# Changing a nanobody against a bacterial acetyltransferase

The target was a bacterial acetyltransferase: MISTHNNAKLIIGSNCGFSGTVIGCFSEIIIESNVKCGANTLITDGDWHFNDVRSSPPRPIYIEENVWIGVNVIVLKGVRIGRNSVIGAGSVVTKNIPSNVIAAGNPCRVIKKITHFDNA

The starting nanobody, numbered sequentially like the target: QVQLQESGGGLVQPGGSLRLSCTASESISNLYYMGWYRQISGKERELVARILIKLDYTDYSDSVKGRFTITRDNTKNTVYLQMNSLKRGDTAVYYCNALRFGDSSEENIWGQGTQVTVSS

This is the structural model for those sequences.
Amino acid sequence: MISTHNNAKLIIGSNCGFSGTVIGCFSEIIIESNVKCGANTLITDGDWHFNDVRSSPPRPIYIEENVWIGVNVIVLKGVRIGRNSVIGAGSVVTKNIPSNVIAAGNPCRVIKKITHFDNA
Amino acid sequence: QVQLQESGGGLVQPGGSLRLSCTASESISNLYYMGWYRQISGKERELVARILIKLDYTDYSDSVKGRFTITRDNTKNTVYLQMNSLKRGDTAVYYCNALRFGDSSEENIWGQGTQVTVSS
Repeated sequence: MISTHNNAKLIIGSNCGFSGTVIGCFSEIIIESNVKCGANTLITDGDWHFNDVRSSPPRPIYIEENVWIGVNVIVLKGVRIGRNSVIGAGSVVTKNIPSNVIAAGNPCRVIKKITHFDNA
Repeated sequence: QVQLQESGGGLVQPGGSLRLSCTASESISNLYYMGWYRQISGKERELVARILIKLDYTDYSDSVKGRFTITRDNTKNTVYLQMNSLKRGDTAVYYCNALRFGDSSEENIWGQGTQVTVSS
């Protein structure tokens, strides 16, 4: 399911795969080429309840090329996921993830570097 | 740090044309996006046009589609904004803008702005 608000920009590059992914775009989400997302993953750059005083403004999400996002991942507002990185299933991504890493957990953290994906 | 140098603003009559230039101090091939925002007096900055570098995709605001064209010259590290069929409502300070990613950081870079005035 894709939900976009007025003046929101959702841009998705070529050769991406989404298997039951929910995208909630309130400001800006840019997904580059060759990104794969597993089932039941949520990507959202906002809090969905913009009239609530506890809500804060949307912040853009940037997912770089050749990123692999597992099943049941949550990617929250303001996050950048660097190229070639892998996000383990069930993760909650609240902060930027560098390029060329495996990251997982809630909150999502870098587990190790990936040296074989440097050629992207 | 990347620096941006703008040129090409000025005074033009309605229906006229101008071409803005913006040169980066480093290769634009490494930027995430590069383009133009504008600030109409009394309003917030708004997107005009930008190039998403790795996607080679041009992103225009609705208000300028069909009239403005953004292009790039990688050999000169320069983007150009061709502005045709100018209207009085296009009067604004036009800012060159670029986004650059590091491993764990991001730089949102702005030029000093150039005035475009559409007046008879």

All structures and effects on binding described here were predicted by computation rather than measured.

## Candidate 1: Arg50→Asn + Asp59→Ser

In the binder's CDR2, Arg50 formed a salt bridge with target Glu28. Asp59 formed one with target Lys9 and also lay against Ile11. The binder with Arg50→Asn + Asp59→Ser was a far weaker predicted hit than the reference, at this point the starting design. It had no reliable docking position. Losing the charge pairs was a plausible cause, but their contributions could not be separated.

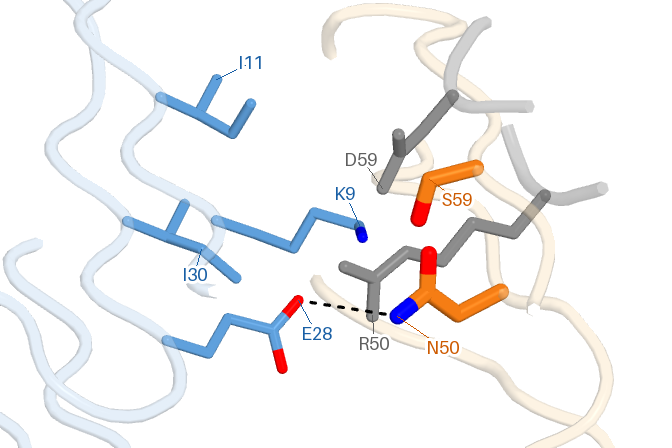
Arg50→Asn + Asp59→Ser near target Lys9, Ile11, Glu28 and Ile30, with old side chains gray, new ones orange and target residues blue. The close-ups each come from a single predicted structure, whose polar contacts are dashed; the text goes by what most predictions agree on, which may be fewer bonds.

## Candidate 2: Asn30→Ser + Lys54→Arg

Binder Asn30, in CDR1, had no lasting contact with the target, while Lys54, in CDR2, sat near the similarly charged target Arg83. As I read the prediction, this pair was a gain for binding, and it became the reference.

Ser30 remained out of contact. Arg54 was still near Arg83, but it rested on target Glu32 and formed salt bridges with Glu32, Glu64 and Glu65. Arginine's broad, charged tip can engage several carboxylates, which probably suited these acidic loops, although neither change was tested alone.

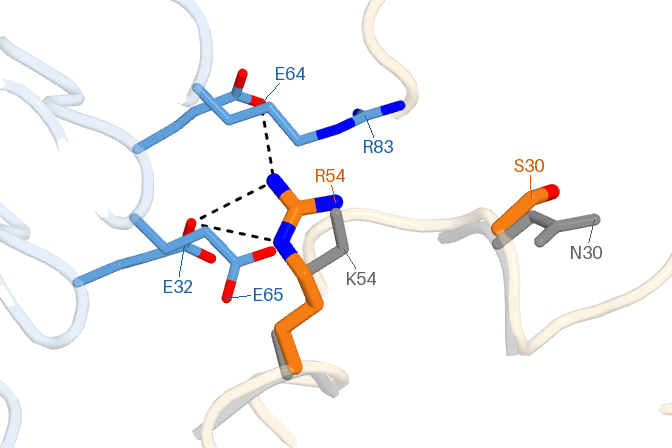
Asn30→Ser + Lys54→Arg with target Glu32, Glu64, Glu65 and Arg83.

## Candidate 3: Tyr32→His + Arg50→Tyr

The binder's CDR1 Tyr32 lay against target Ile30, Glu32 and Tyr62, and its Arg50 paired with target Glu28. Relative to the reference, these changes made the nanobody a much poorer predicted binder. The model could not place it with confidence. A smaller, more polar ring at 32 and the missing charge at 50 could each have contributed.

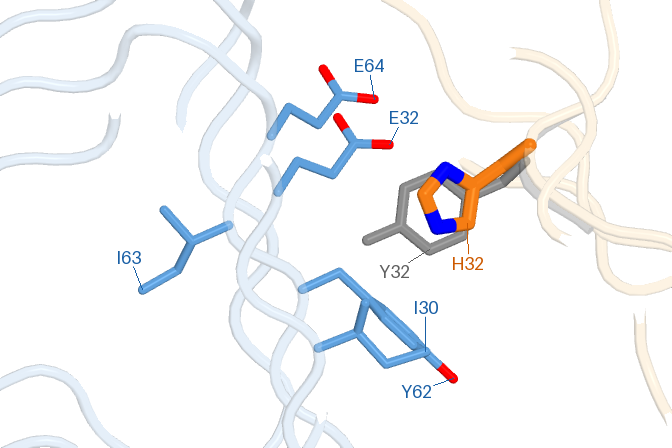
Tyr32→His, laid onto the earlier design's pose, with target Ile30, Glu32, Tyr62, Ile63 and Glu64.

## Candidate 4: Asp59→Val + Phe101→Asp

Binder Asp59 paired with target Lys9, and Phe101, in CDR3, pressed against target Tyr62, Glu64 and Arg80. Had these changes gone ahead, the reference would have remained by far the better predicted binder. No convincing complex emerged. Valine could not form a salt bridge, and aspartate replaced a large ring with a negative charge, potentially close to Glu64. Either might have mattered.

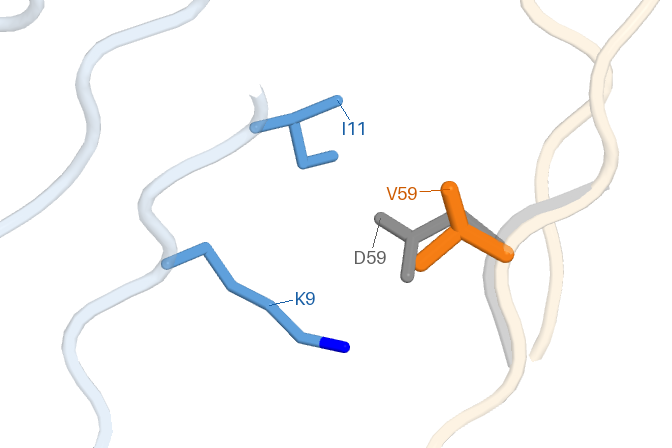
Asp59→Val, laid onto the earlier design's pose, with target Lys9 and Ile11.

## Candidate 5: Asp59→Ser

This change addressed binder Asp59 alone, with its salt bridge to target Lys9 and its contact with Ile11. In the mutant, predicted target binding was greatly diminished.

Ser59 made no persistent contact. Backbone hydrogen bonds from binder Tyr60 to target Lys9 and from binder Asp103 to target Arg80 also disappeared. In this sequence background, the charge pair apparently helped steady the wider interface.

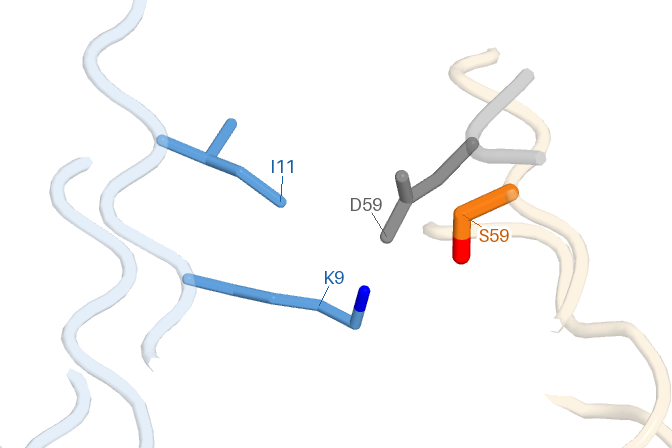
Asp59→Ser with target Lys9 and Ile11.

## Candidate 6: Ser104→Asp

Binder Ser104, in CDR3, only grazed target Arg80 and Asn96. Ser104→Asp was predicted to be roughly neutral for binding, and the reference was kept. Asp104 found no regular partner, even with a positive residue nearby. The position was probably too peripheral for the added charge to matter.

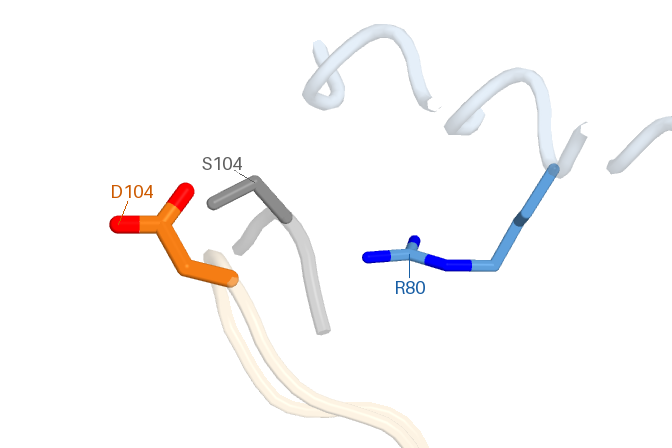
Ser104→Asp with target Arg80.

## Candidate 7: Leu52→Arg + Asp103→Ser

Binder Leu52, in CDR2, covered Ile11 and Ile30 on the target's strands. Asp103, in CDR3, made a backbone hydrogen bond with target Arg80. The binder with both changes was a much weaker predicted hit than the reference, and its placement was uncertain. Putting a charge against isoleucines seemed the likelier problem, since serine can also make backbone bonds, but an effect on the CDR3 loop could not be excluded.

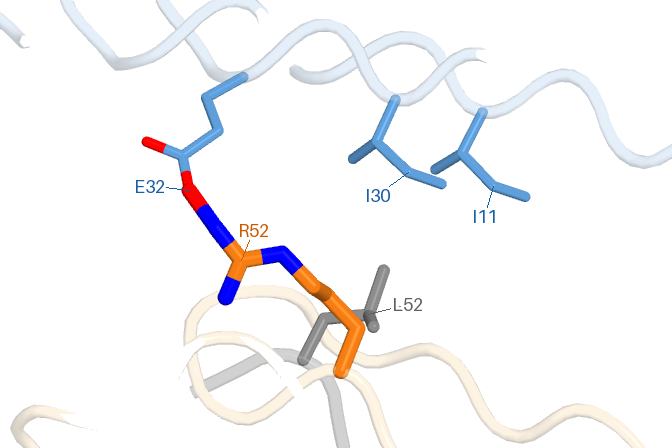
Leu52→Arg with target Ile11, Ile30 and Glu32.

## Candidate 8: Phe101→Ala

The ring of binder Phe101 rested on target Tyr62, Glu64 and Arg80. To my eye, the prediction made Phe101→Ala a loss for binding.

Ala101 no longer held any contact. Binder Tyr32 left target Ile30 and Glu32 for Glu64 and Arg80, hydrogen bonding to Glu64, and binder Arg54 lost its salt bridge to target Glu65. Tyr32 seemed to move toward the vacated space at the cost of its own contacts, suggesting that the Phe101 ring also kept its neighbors in place.

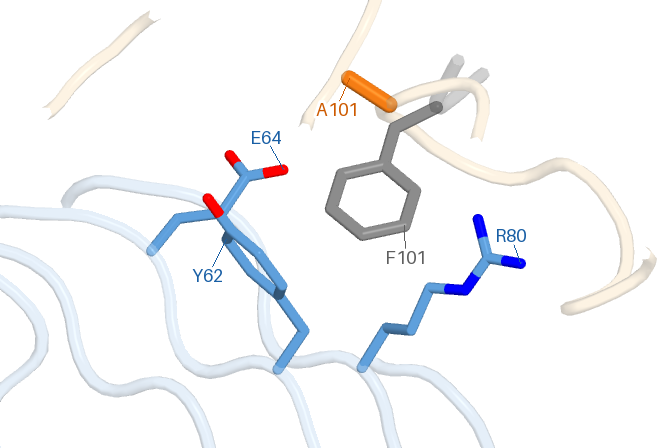
Phe101→Ala with target Tyr62, Glu64 and Arg80.

## Candidate 9: Leu99→Gln + Asp103→Glu

In the binder's CDR3, Leu99 lay on target Tyr62 and Asp103 had its backbone hydrogen bond with target Arg80. Compared with the reference, these changes made the nanobody a poorer predicted binder.

The binder shifted. Gln99 lost contact, and Glu103 merely brushed target Arg59 and Asn96. Binder Tyr32 and Tyr33 hydrogen bonded to target Glu28, while the binder's Arg50 and Arg54 lost their salt bridges to Glu28 and Glu65, respectively. Polar glutamine may have been a poor partner for the Tyr62 ring, though it was not tested separately.

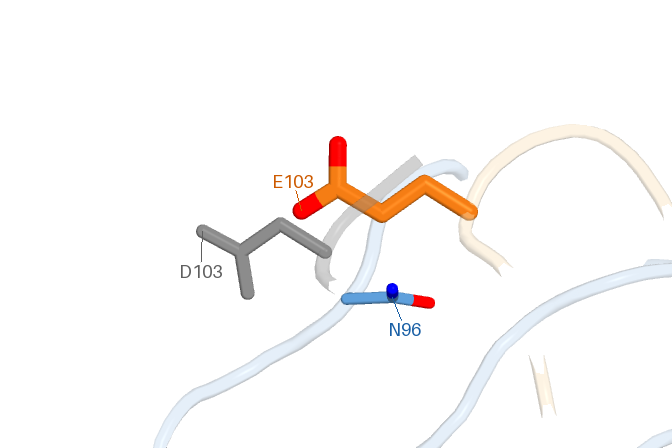
Asp103→Glu with target Asn96, the old binder laid onto the new pose.

## Candidate 10: Leu52→His + Gly102→Ala + Ser104→Thr + Glu106→Asp

Binder Leu52 covered target Ile11 and Ile30. In CDR3, Gly102 made a backbone hydrogen bond with target Arg80, Ser104 grazed Arg80 and Asn96, and Glu106 just reached Tyr62. Adopting this set would have left the reference as the better predicted binder.

His52 traded the isoleucines for a hydrogen bond with target Glu32, and Asp106 formed a salt bridge with target Arg80. Ala102 and Thr104 had no stable contacts, binder Arg54 lost target Glu65, and binder Asp59 came near the like-charged target Glu28. The new polar bonds apparently did not repay the lost packing and backbone bonding, but no single change could be blamed.

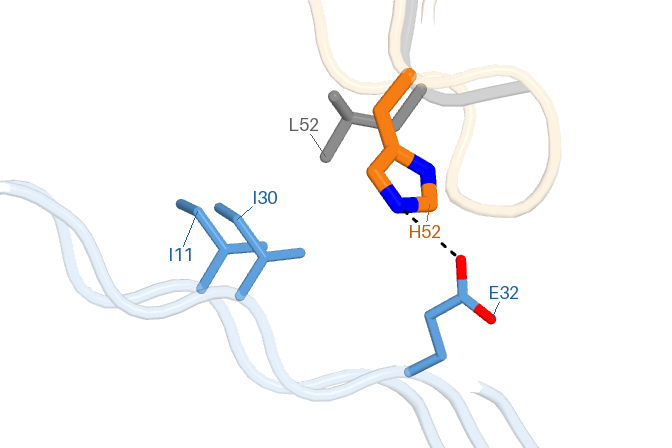
Leu52→His with target Ile11, Ile30 and Glu32.

## Candidate 11: Asp59→Asn + Phe101→Tyr

Binder Asp59 paired with target Lys9, while Phe101 sat against target Tyr62, Glu64 and Arg80. In this mutant, predicted target binding was sharply diminished, and no dependable pose was found. Both changes nearly preserved shape, but asparagine removed a charge and tyrosine added a hydroxyl that needed room. Given candidate 5, the lost charge might have been enough in this background.

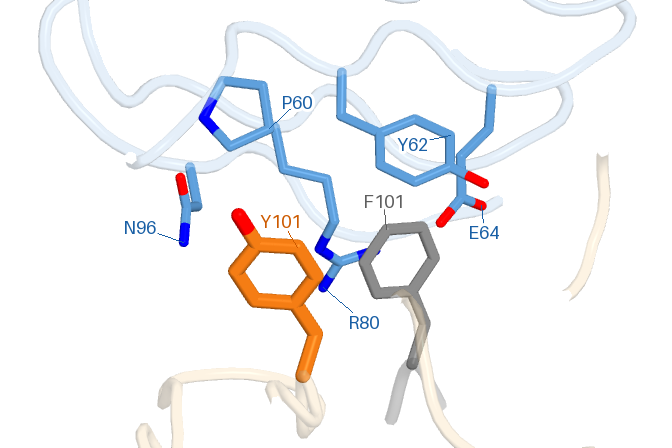
Phe101→Tyr with target Pro60, Tyr62, Glu64, Arg80 and Asn96.

## Candidate 12: Arg50→His + Phe101→Asp

Binder Arg50 supplied the salt bridge to target Glu28, and Phe101 the aromatic contact with target Tyr62, Glu64 and Arg80. The combination was predicted to be very unfavorable for binding. The model settled on no clear arrangement. Histidine is shorter than arginine and mostly uncharged, and aspartate offers little packing surface, so both interactions were probably compromised.

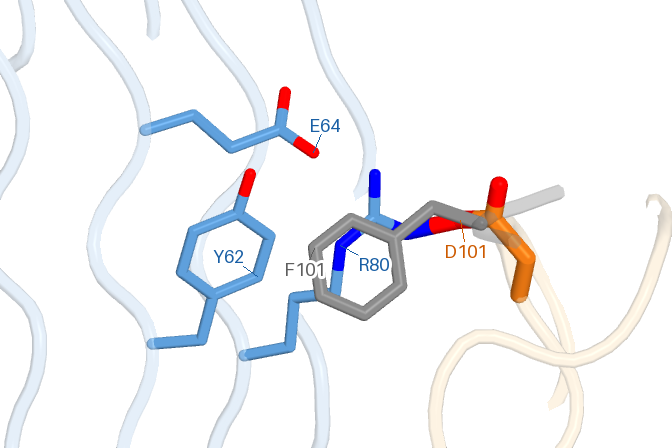
Phe101→Asp with target Tyr62, Glu64 and Arg80.

## Candidate 13: Arg50→Gln + Asp103→Gln

Binder Arg50 paired with target Glu28, and Asp103 shared a backbone hydrogen bond with target Arg80. The binder with both glutamines was a far weaker predicted hit than the reference and could not be docked reliably. Every replacement of Arg50 had now accompanied a large loss. That pointed to a need for its charge, although each had come with another change.

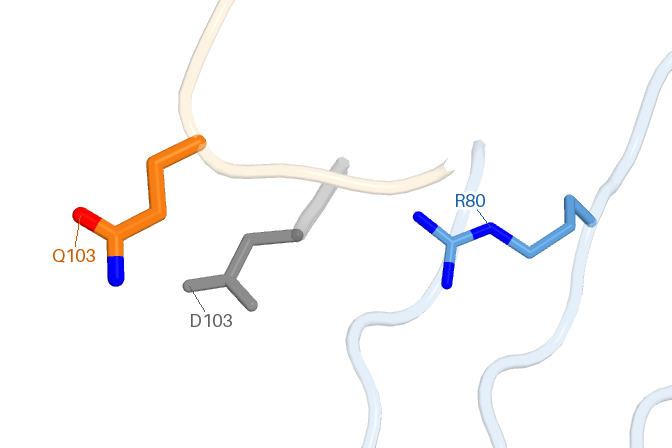
Asp103→Gln, laid onto the earlier design's pose, with target Arg80.

## Candidate 14: Tyr57→Trp

Binder Tyr57, in CDR2, leaned on target Ile11. The way I saw the prediction, Tyr57→Trp was a large loss for binding. Trp57 kept no consistent contact with the target. The bulkier ring may not have fitted against Ile11, though that lost contact hardly explained the size of the drop.

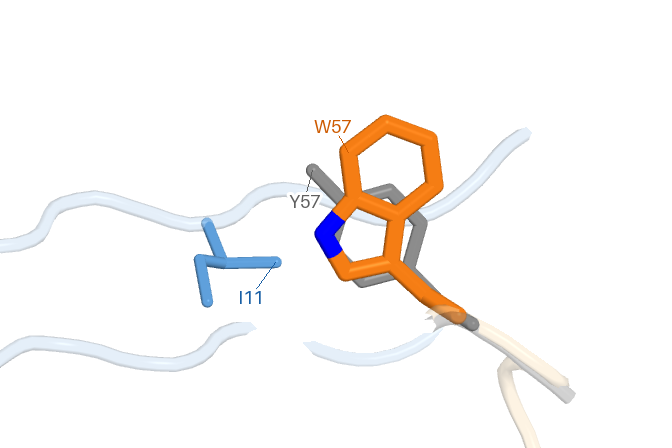
Tyr57→Trp with target Ile11.

## Candidate 15: Tyr32→Phe

Binder Tyr32 lay across target Ile30, Glu32 and Tyr62. Relative to the reference, Tyr32→Phe made the nanobody a better predicted binder, and it became the new reference.

Phe32 kept the same partners, and binder Arg54 gained packing against target Glu65. The hydroxyl had shown no hydrogen bond to the target in the previous reference. Removing it probably spared a polar group from burial while preserving the ring's fit.

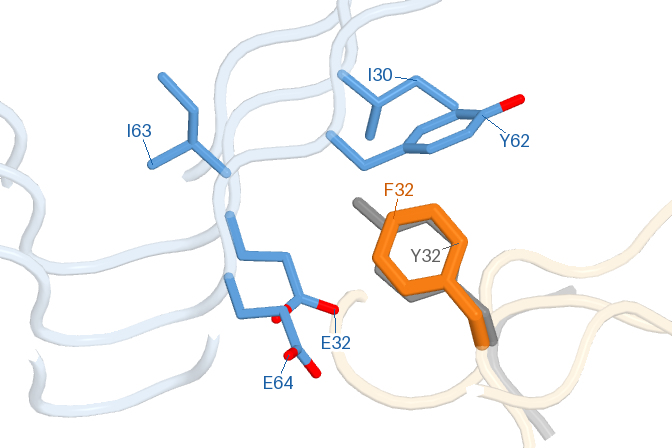
Tyr32→Phe with target Ile30, Glu32, Tyr62, Ile63 and Glu64.

## Candidate 16: Ser29→Leu + Met34→Ile + Asp59→Ser + Asp103→Glu

The binder's CDR1 residues Ser29 and Met34 had no lasting target contacts. Asp59 paired with target Lys9, and Asp103 made its backbone hydrogen bond with target Arg80. With these changes in place, the reference was outperformed as a predicted binder, and all of them were carried forward.

Leu29, Ile34 and Ser59 stayed out of contact, and binder Arg54 lost its recent packing on target Glu65. Glu103 kept the Arg80 bond and also settled against target Ser99, forming a hydrogen bond between their backbones. Binder Ser104 now rested on target Pro98.

This wider CDR3 contact may have offset the loss of the Lys9 salt bridge. However, Asp59→Ser had been very costly alone, and Asp103→Glu had been part of the poorer candidate 9. Their effects seemed to depend on the surrounding sequence, and no single change could be credited.

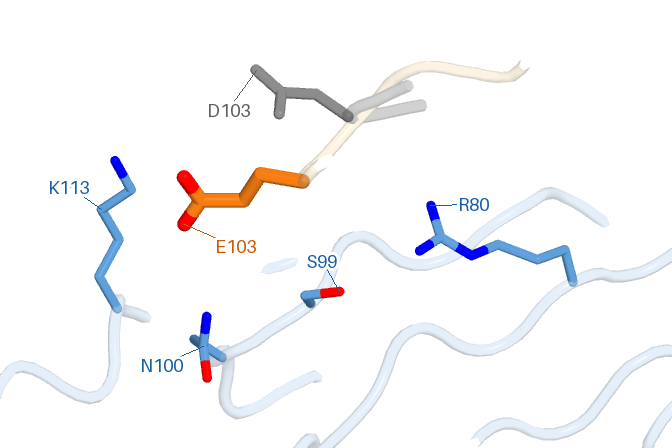
Asp103→Glu with target Arg80, Ser99, Asn100 and Lys113.

## The resulting design

Candidate 16 was the best design overall, with a confidently modelled interface and far better predicted binding than the start. It carried Ser29→Leu + Asn30→Ser + Tyr32→Phe + Met34→Ile + Lys54→Arg + Asp59→Ser + Asp103→Glu.

Its sequence was: QVQLQESGGGLVQPGGSLRLSCTASESILSLFYIGWYRQISGKERELVARILIRLDYTSYSDSVKGRFTITRDNTKNTVYLQMNSLKRGDTAVYYCNALRFGESSEENIWGQGTQVTVSS

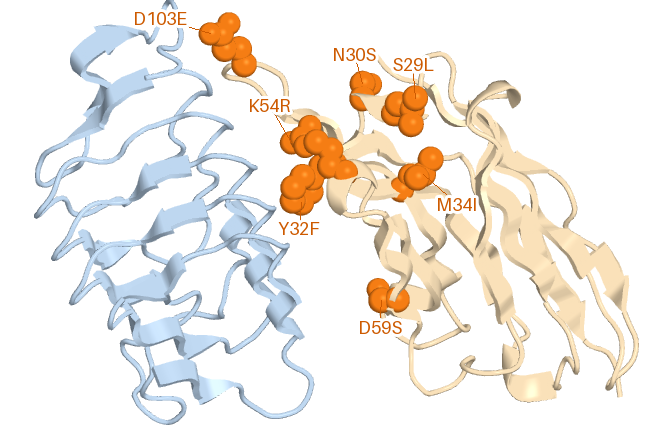
The whole final complex, with the target pale blue, the binder pale orange and side chains that differ from the start as orange spheres.

## What this target wanted from a binder

The predictions favored nonpolar cover for the target's strand residues Ile11, Ile30 and Tyr62, supplied by binder Phe32, Leu52, Tyr57, Leu99 and Phe101. Single changes supported phenylalanine over tyrosine at 32, tyrosine over tryptophan at 57, and a ring over alanine at 101.

They also favored arginines facing the target's acidic residues, with binder Arg50 at Glu28 and Arg54 among Glu32, Glu64 and Glu65. In CDR3, the best design used Gly102 and Glu103 for backbone bonds to target Arg80, and reached target Pro98 and Ser99 through Ser104 and Glu103.

The combinations to avoid were those that replaced Arg50 or put polar or charged side chains at binder positions 32, 52, 99 or 101, though that evidence came from grouped changes. Binder Asp59 was worth keeping by default, since predicted binding improved without its salt bridge to target Lys9 only in the design with the wider CDR3 contact.